Q: The target is the regulatory protein RecX from Paracoccaceae, possibly just one domain of it.

Target sequence: MGELVAGEVGYQIQKHCPDIRMRRLRALGKLNRLADYARDQGYSDKDFDALSKDPEARALRDGRVDAYLNAQGVTKGDVDSYCQLGYREIEAKTFVGRLLR

Starting antibody Fv, numbered sequentially along each chain: VH: DVKLVESGGGLVKLGGSLKLSCAASGFSGYLSTFSWVRQTPEKRLELVAVIHEFLGWIYYPDTVKGRFTISRDNAQNTLYLQMSSLKSEDTALYYCARSGGSIFGAMDYWGQGTTLTVSS VL: DVVMTQTPLSLPVSLGDQASISCRSSQSILYEDGNTYLHWYLQKPGQSPKLLIYKVSNRASGVPDRFSGSGSGTDFTLKISRVEAEDLGVYFCSQNLQEPPTFGGGTKLEIK

Folding the sequences together gives this model.
Amino acid sequence: MGELVAGEVGYQIQKHCPDIRMRRLRALGKLNRLADYARDQGYSDKDFDALSKDPEARALRDGRVDAYLNAQGVTKGDVDSYCQLGYREIEAKTFVGRLLR
Amino acid sequence: DVKLVESGGGLVKLGGSLKLSCAASGFSGYLSTFSWVRQTPEKRLELVAVIHEFLGWIYYPDTVKGRFTISRDNAQNTLYLQMSSLKSEDTALYYCARSGGSIFGAMDYWGQGTTLTVSS
Amino acid sequence: DVVMTQTPLSLPVSLGDQASISCRSSQSILYEDGNTYLHWYLQKPGQSPKLLIYKVSNRASGVPDRFSGSGSGTDFTLKISRVEAEDLGVYFCSQNLQEPPTFGGGTKLEIK
Repeated sequence: MGELVAGEVGYQIQKHCPDIRMRRLRALGKLNRLADYARDQGYSDKDFDALSKDPEARALRDGRVDAYLNAQGVTKGDVDSYCQLGYREIEAKTFVGRLLR
Repeated sequence: DVKLVESGGGLVKLGGSLKLSCAASGFSGYLSTFSWVRQTPEKRLELVAVIHEFLGWIYYPDTVKGRFTISRDNAQNTLYLQMSSLKSEDTALYYCARSGGSIFGAMDYWGQGTTLTVSS
Repeated sequence: DVVMTQTPLSLPVSLGDQASISCRSSQSILYEDGNTYLHWYLQKPGQSPKLLIYKVSNRASGVPDRFSGSGSGTDFTLKISRVEAEDLGVYFCSQNLQEPPTFGGGTKLEIK
């Protein structure tokens, strides 16, 4: 769950900041590894498909993303606020920052 | 059985708008991506838009960013491409395509394509 | 973007000939899992592209074994051991490791 939130934060940064690109390969690779782990625990592809379409799970993820962005000073519509967050995450080599360049 | 059928192409004036549709049937998979790929009159293939099924992440190349919007209607199993501010270089045959369950899988399903012609 | 360069642009052959098509990427498309995400498509006249070879050398379902792919690093080759009439069309290489996915310019396989 936390990795999905972090991935989405990275996506929002690159979506709004033209100077920052996402390392989508690393992000998607982490999703695949998480899915492989869950398959080893007995979850099927049908279970993942159902989860991916669950509105409660999506709302929870979106809410945590919004909370993180707000806490970091990001304002909707303010391109610079997204860019400044992205630069800080990259420089600090956070989980989010390692998905950006 | 995955099947992709595009529709909505036609003749549009410079600066105009058009919405393409792609009906998808038999599709399932949380790791799939859907793409719009166009083939120019010179027969070159170019990506136009990508959407990831599970993440909802979207990508546009700079040539169409801000003018084109990809979207999905999961209830109708339909992929859309809303195009605006059309330019002559947007004239092409537009395919929708699916990349399978691998995040790096090749585009293993393609529709028949729908043609956009942009005229002055 | 990763530039995919195909040679030749046109490849005239007689039926039964061996054909060889080259594709070069402007940067490595090797992923950390050891796979190279280089794919080949065939677009027959009047049809949409269809997947032929994925990840350098794997034939897609239903593709005859006269098609083979090879290569490493940035240089890749598609070979057809004995060309048949159904093999005529335009061949595209593609990478989808780096976004955006990019395609080569195509190689038209045609009868002399």

A: All structures and outcomes here come from computed models of the complex, not from measurements.

Q: What does VH Phe104→Ile do in CDR-H3?

A: It is predicted to be harmless, though no improvement. Isoleucine rests against target Leu25 as phenylalanine does, while VL Leu97 loses its hold on that leucine. An aromatic ring seems unnecessary for this hydrophobic contact. The starting design remains the baseline.

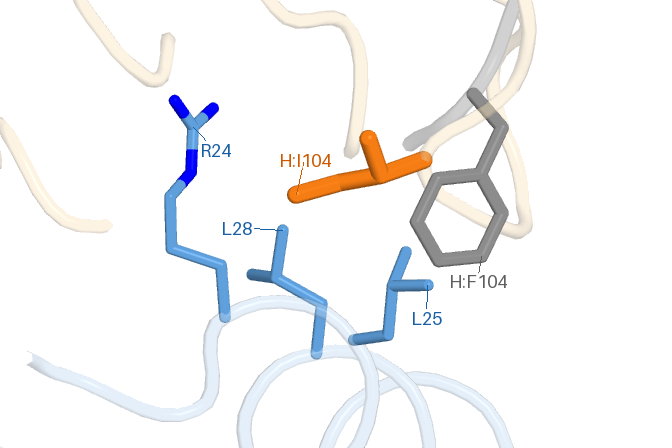
VH Phe104→Ile near target Arg24, Leu25 and Leu28, with the old side chain gray, the new one orange and target residues blue. Dashes in these pictures mark polar contacts in a single prediction; the description keeps to bonds found in a majority of the models.

Q: How about VH Ser28→Asp in CDR-H1 with VH Gly56→Ile in CDR-H2?

A: Computed binding goes down. In the baseline, the serine has no stable target contact and the glycine only grazes target Tyr11. The mutant has no reliable placement, so the cause is uncertain, though a branched residue could strain a loop where glycine fits. Neither edit is kept.

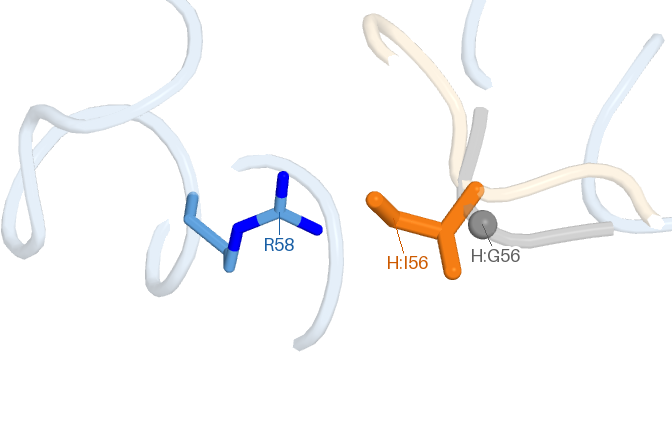
VH Gly56→Ile, shown with target Arg58.

Q: And VH Tyr30→Met, in CDR-H1?

A: This edit is predicted to strengthen binding. Tyrosine lies against target Ala35, Asp45 and Phe48 and hydrogen-bonds to Arg39. Methionine gives up the polar partners, keeps Ala35 and Phe48, and reaches target Leu31 and Leu34. The binder shifts: VH Leu31 gains target Ala35, and VH Phe54 trades target Leu31 for Leu51. A flexible, nonpolar chain probably suits this hydrophobic helical surface better. This mutant becomes the baseline.

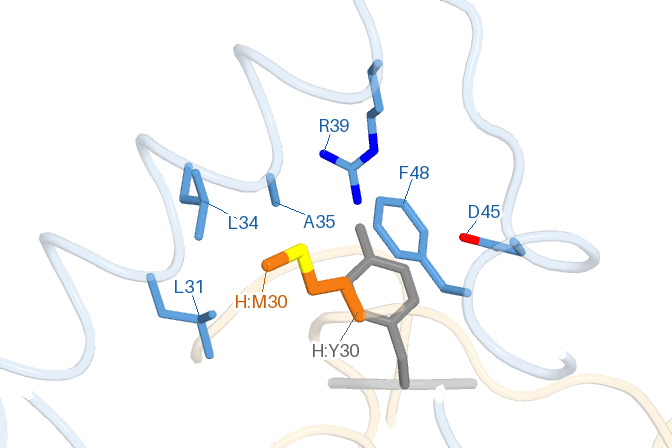
VH Tyr30→Met among target Leu31, Leu34, Ala35, Arg39, Asp45 and Phe48.

Q: What comes of VH Gly29→Leu, VL Tyr31→His and VL Gln98→Glu?

A: The combination is computed to be unfavorable. In CDR-L1, tyrosine's packing on target Leu25 gives way to histidine packing on Arg26 and hydrogen-bonding to its backbone. VL Glu98 forms salt bridges with target Arg26 and Arg101, while VH Leu29 finds no lasting partner. The binder moves, and VH Met30 loses target Leu31 and Leu34. The new polar contacts apparently fail to repay the lost hydrophobic ones, and the baseline stands.

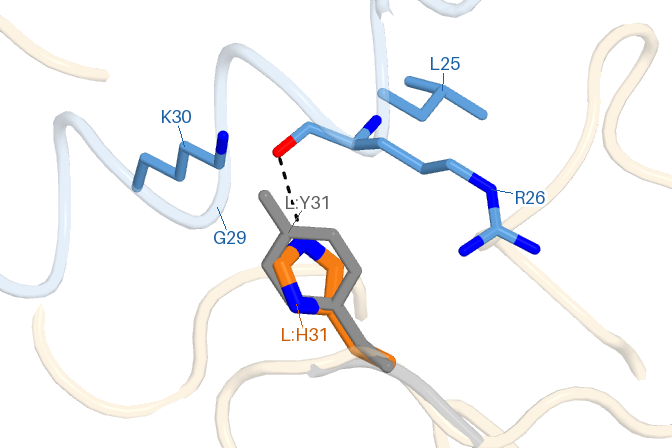
VL Tyr31→His near target Leu25 and Arg26, with the old binder laid onto the new pose.

Q: Suppose VH Gly29→Leu comes with VH Met30→Tyr and VH His52→Gln?

A: That is predicted to weaken binding greatly, and no trustworthy pose emerges. It undoes the favorable methionine edit and replaces a CDR-H2 histidine that sits against target Leu28. Both may matter, but their shares cannot be separated from that of VH Leu29. All are dropped.

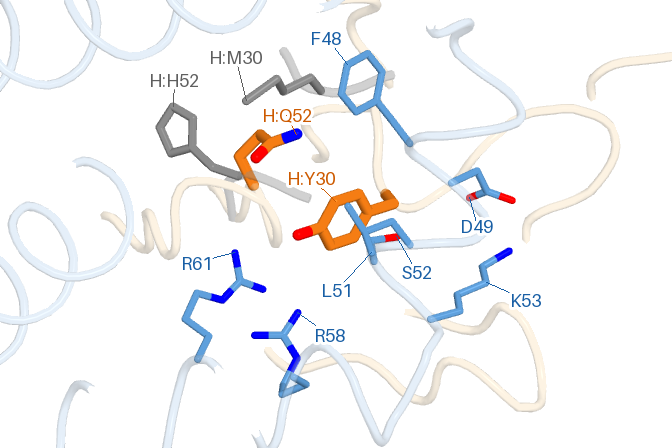
VH Met30→Tyr and VH His52→Gln laid onto the earlier pose, with target residues including Phe48, Asp49 and Ser52.

Q: What about VH Gly29→Val, VH Ile58→Tyr and VH Phe104→Ile?

A: Together they are predicted to be harmful. Valine meets target Asp49, and tyrosine retains the backbone hydrogen bond to target Tyr11 while adding a bond to Lys15. However, VH Ile104 only brushes target Leu25, where phenylalanine covers Leu25 and Leu28, and VH Met30 again loses target Leu31 and Leu34. Thinner hydrophobic packing may explain it. The baseline is unchanged.

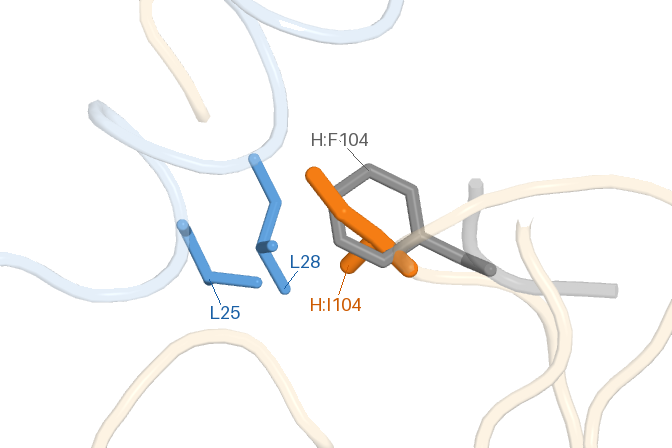
VH Phe104→Ile beside target Leu25 and Leu28.

Q: And just VH Gly29→Leu with VL Tyr31→His?

A: Computed binding goes down. The leucine, like glycine, hardly reaches target Asp45, and the histidine has no steady partner to replace tyrosine's contact with target Leu25. In a shifted pose, VL Tyr37 picks up that leucine and VL Glu32 pairs with target Arg23 and Arg26, but VH Met30 leaves target Leu31, Leu34 and Ala35. Again, added salt bridges seem not to compensate, and the pair is discarded.

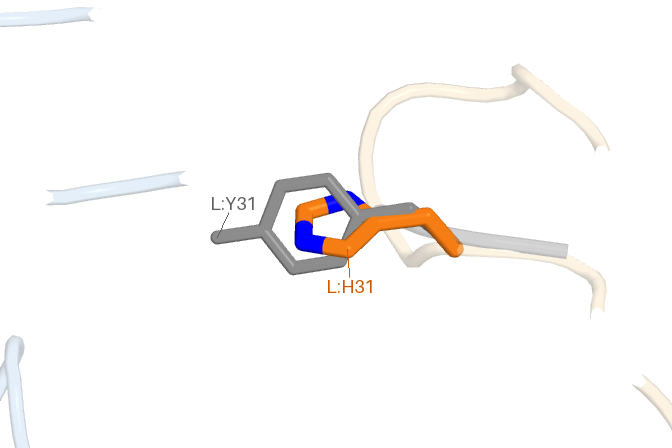
VL Tyr31→His with the old binder laid onto the new pose and no target residue close enough to draw.

Q: How do VH Ser28→Thr and VH Leu55→Ala fare?

A: They are computed to be unfavorable. Threonine loses serine's faint contact with target Asp45 and Asp49. In CDR-H2, leucine presses on target Leu31, whereas alanine only skims Glu8, Leu31 and Arg61. VH Met30 also loses target Leu34. Alanine is plausibly too short to fill the space, though it is not tested alone. Neither edit stays.

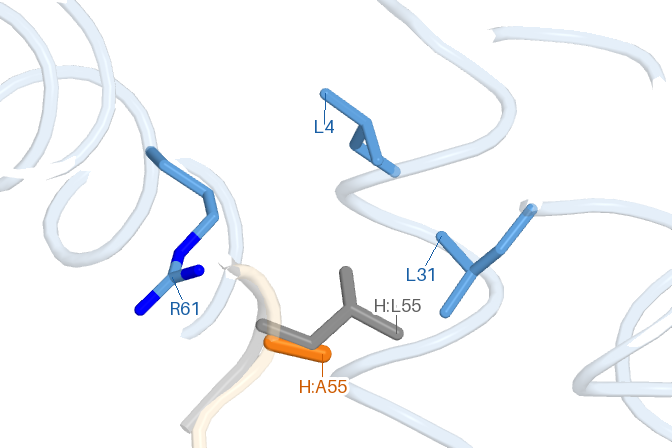
VH Leu55→Ala with target Leu4, Leu31 and Arg61.

Q: What happens with VH Leu55→Met, VH Phe104→Pro and VL Leu97→Phe?

A: Computed binding goes up, making this the baseline. Methionine keeps target Leu31 and extends to Leu4. Proline retains target Leu28 but not Leu25, which VL Phe97 in CDR-L3 also touches less than leucine does. Elsewhere, VH Trp57 gains target Leu31, VL Tyr31 hydrogen-bonds to the backbone of target Arg26, and VL Glu32 forms a salt bridge with that arginine. VH Met30 loses target Leu31 and Leu34, and VH Leu31 loses Ala35, so those contacts are evidently dispensable here. Methionine's reach may help, but the credit belongs to the set.

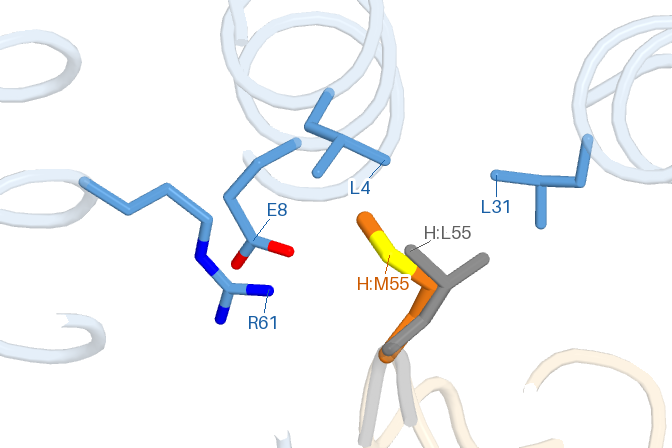
VH Leu55→Met with target Leu4, Glu8, Leu31 and Arg61.

Q: And VH Ser28→Lys with VL Glu99→Tyr?

A: The pair is predicted to be helpful and is carried into the baseline. Lysine lies against target Asp49, which serine only grazes; its positive charge may suit that acidic patch, although no salt bridge appears. In CDR-L3, tyrosine gives up glutamate's salt bridge to target Arg24 but still packs against it, as aromatic rings often do with arginine. Either edit could supply the gain.

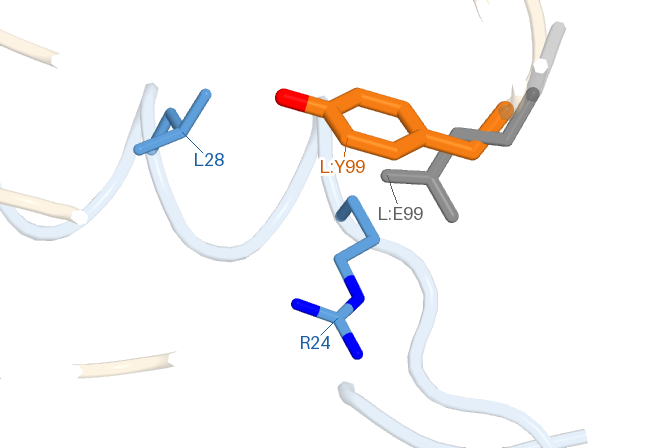
VL Glu99→Tyr beside target Arg24 and Leu28.

Q: What is the effect of VH Leu31→Asn, VH Met55→Leu and VL Tyr31→Ile?

A: Computed binding goes down sharply, with no dependable pose. In the baseline, VH Leu31 contacts target Leu31 and Asn32, VH Met55 spans target Leu4 and Leu31, and VL Tyr31 holds target Leu25 and the Arg26 backbone. Disturbing these together may be too much, particularly as asparagine is polar and isoleucine has no hydroxyl. None is adopted.

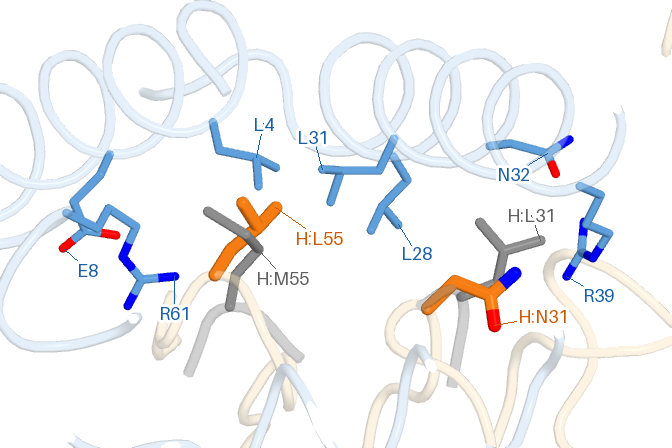
VH Met55→Leu and VH Leu31→Asn laid onto the earlier pose, with target residues including Leu4, Leu31 and Asn32.

Q: How about VH Pro104→Leu with VL Tyr31→Thr?

A: This is predicted to be very harmful, and the mutant cannot be placed with confidence. The proline has no stable target contact in this baseline, though it might shape CDR-H3. Threonine is probably too short to reproduce tyrosine's contacts with target Leu25 and Arg26. The baseline keeps both residues.

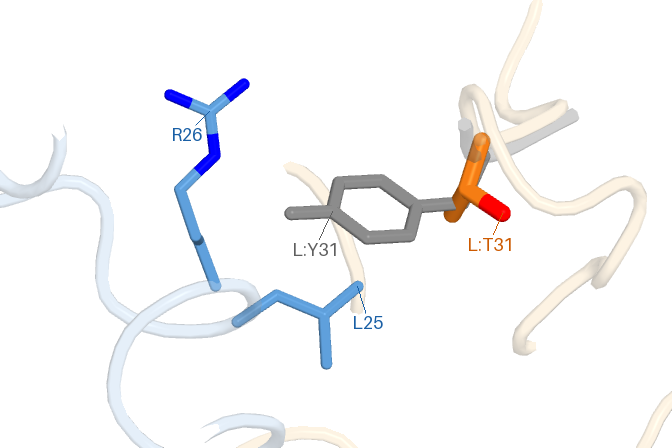
VL Tyr31→Thr laid onto the earlier pose, near target Leu25 and Arg26.

Q: What do VH Gly29→Leu and VL Gln98→Glu do as a pair?

A: They are computed to be neutral, and the baseline stays. Leucine gains only a glancing contact with target Asp45, and neither residue at VL position 98 engages the target steadily. This casts suspicion on VL Tyr31→His in the earlier mutants sharing these edits, although the baseline differs.

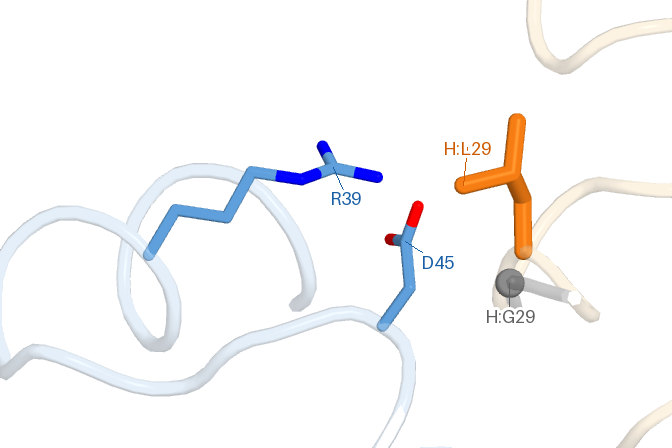
VH Gly29→Leu near target Arg39 and Asp45.

Q: And VL Tyr31→Asp with VL Tyr37→Ala, both in CDR-L1?

A: They are predicted to weaken binding and are not kept. Both tyrosines pack against target Leu25. Aspartate loses that contact and the hydrogen bond to the Arg26 backbone, while alanine scarcely reaches Leu25. The leucine probably loses much of its cover.

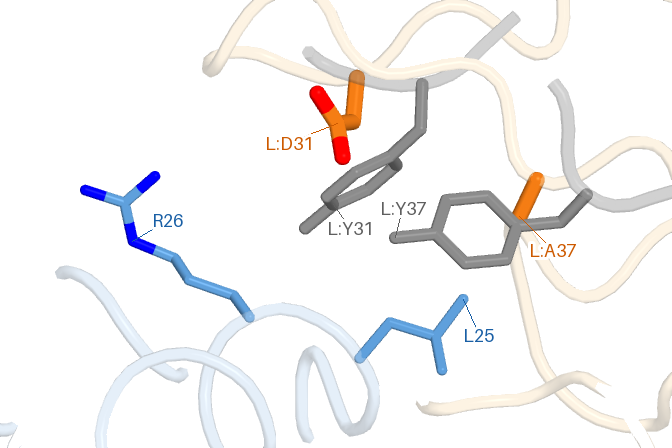
VL Tyr31→Asp and VL Tyr37→Ala with target Leu25 and Arg26.

Q: What about VL Tyr31→Gly alone?

A: It is computed to be unfavorable, so tyrosine stays. Glycine keeps neither the packing on target Leu25 nor the bond to the Arg26 backbone, and a new contact between VH Lys28 and target Asp45 does not make up the difference. This single edit shows that the tyrosine matters in the models, probably through both ring and hydroxyl.

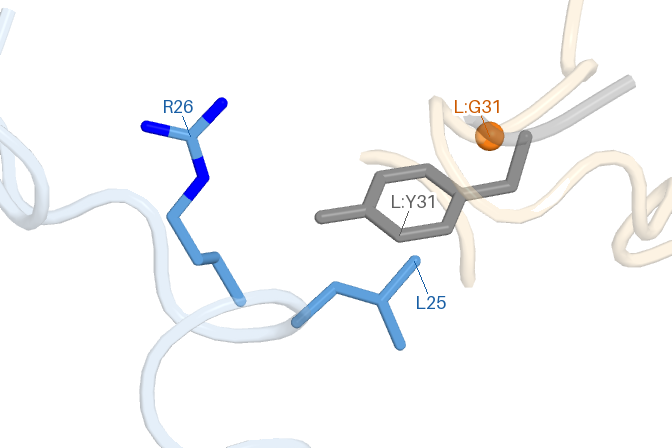
VL Tyr31→Gly beside target Leu25 and Arg26.

Q: What follows from VH Leu31→Val, VH Phe54→Leu and VL Tyr99→Phe?

A: Computed binding goes down. Valine only skims target Asn32 and Ala35, where leucine packs on Leu31 and Asn32. VH Leu54 keeps target Ser52 but loses Leu4 and Leu51, and VL Phe99 still rests on target Arg24. The backbone of VH Gly101 gains a hydrogen bond to target Asn32, while that of VH Ile58 loses one to Arg24. Smaller side chains may leave the surface underfilled. The baseline holds.

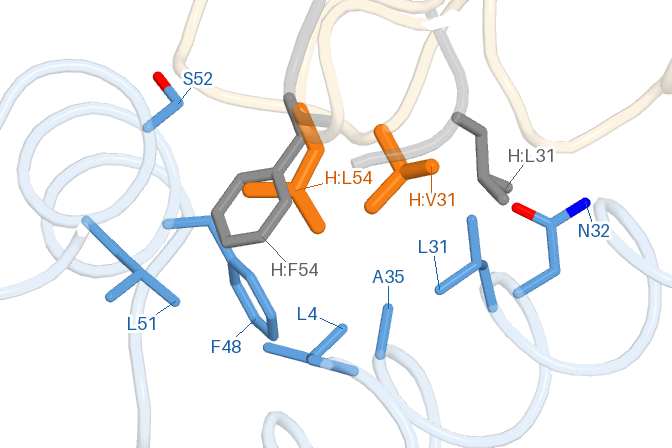
VH Phe54→Leu and VH Leu31→Val with target residues including Leu4, Leu31, Asn32, Leu51 and Ser52.

Q: And VH Phe54→Leu with VL Phe97→Tyr?

A: These are predicted to be harmless, with no gain to carry forward. Leucine again keeps only target Ser52, and tyrosine, like phenylalanine, just grazes target Leu25. VH Gly101 bonds to target Asn32, and VH Met30 exchanges target Ala35 for Asp45. The previous mutant's loss therefore more likely involves VH Leu31→Val or VL Tyr99→Phe.

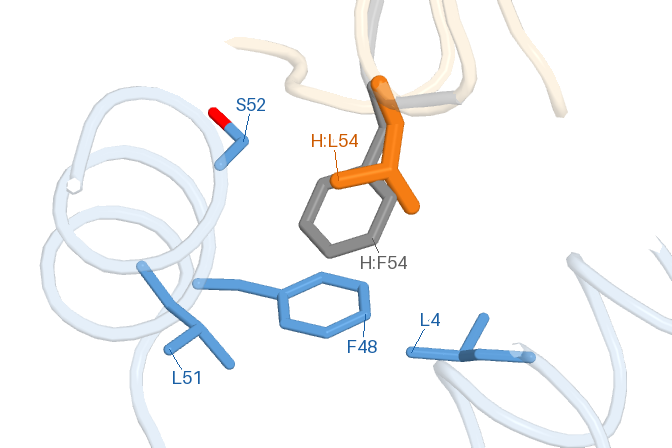
VH Phe54→Leu with target Leu4, Phe48, Leu51 and Ser52.

Q: Which design is best overall?

A: The current baseline, predicted to bind far more strongly than the start, with a confidently modelled interface. It carries VH Ser28→Lys, Tyr30→Met, Leu55→Met and Phe104→Pro, plus VL Leu97→Phe and Glu99→Tyr.

Final sequence: VH: DVKLVESGGGLVKLGGSLKLSCAASGFKGMLSTFSWVRQTPEKRLELVAVIHEFMGWIYYPDTVKGRFTISRDNAQNTLYLQMSSLKSEDTALYYCARSGGSIPGAMDYWGQGTTLTVSS VL: DVVMTQTPLSLPVSLGDQASISCRSSQSILYEDGNTYLHWYLQKPGQSPKLLIYKVSNRASGVPDRFSGSGSGTDFTLKISRVEAEDLGVYFCSQNFQYPPTFGGGTKLEIK

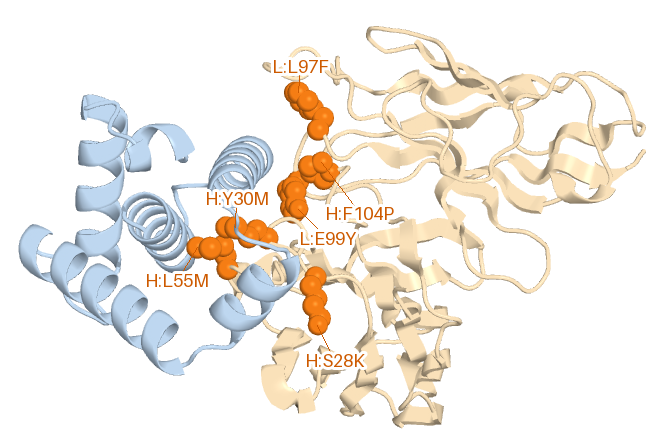
The final complex, with the target pale blue, the binder pale orange and side chains that differ from the start as orange spheres.

Q: What does this target want from a binder?

A: The predictions favor hydrophobic coverage of its helices: methionine at VH 30 against target Ala35 and Phe48, leucine at VH 31 against target Leu31, and a long nonpolar chain at VH 55 reaching target Leu4 and Leu31. VH Trp57, never edited, lies across target Gly7, Glu8, Tyr11, Met22, Ala27 and Leu31, beside hydrogen bonds from the VH Ile58 backbone to target Tyr11 and Arg24.

Around target Leu25 and Arg26, they favor VL Tyr31, supported by VL Tyr37 and the VL Glu32 salt bridge. VH Lys28 by target Asp49 and VL Tyr99 on target Arg24 are favored as a pair. VH 54 and VL 97 appear more tolerant.

The models argue against replacing VL Tyr31, since every mutant that does so has weaker predicted binding. Less directly, they discourage shrinking VH 31 or VH 55, and giving up hydrophobic packing merely to add salt bridges.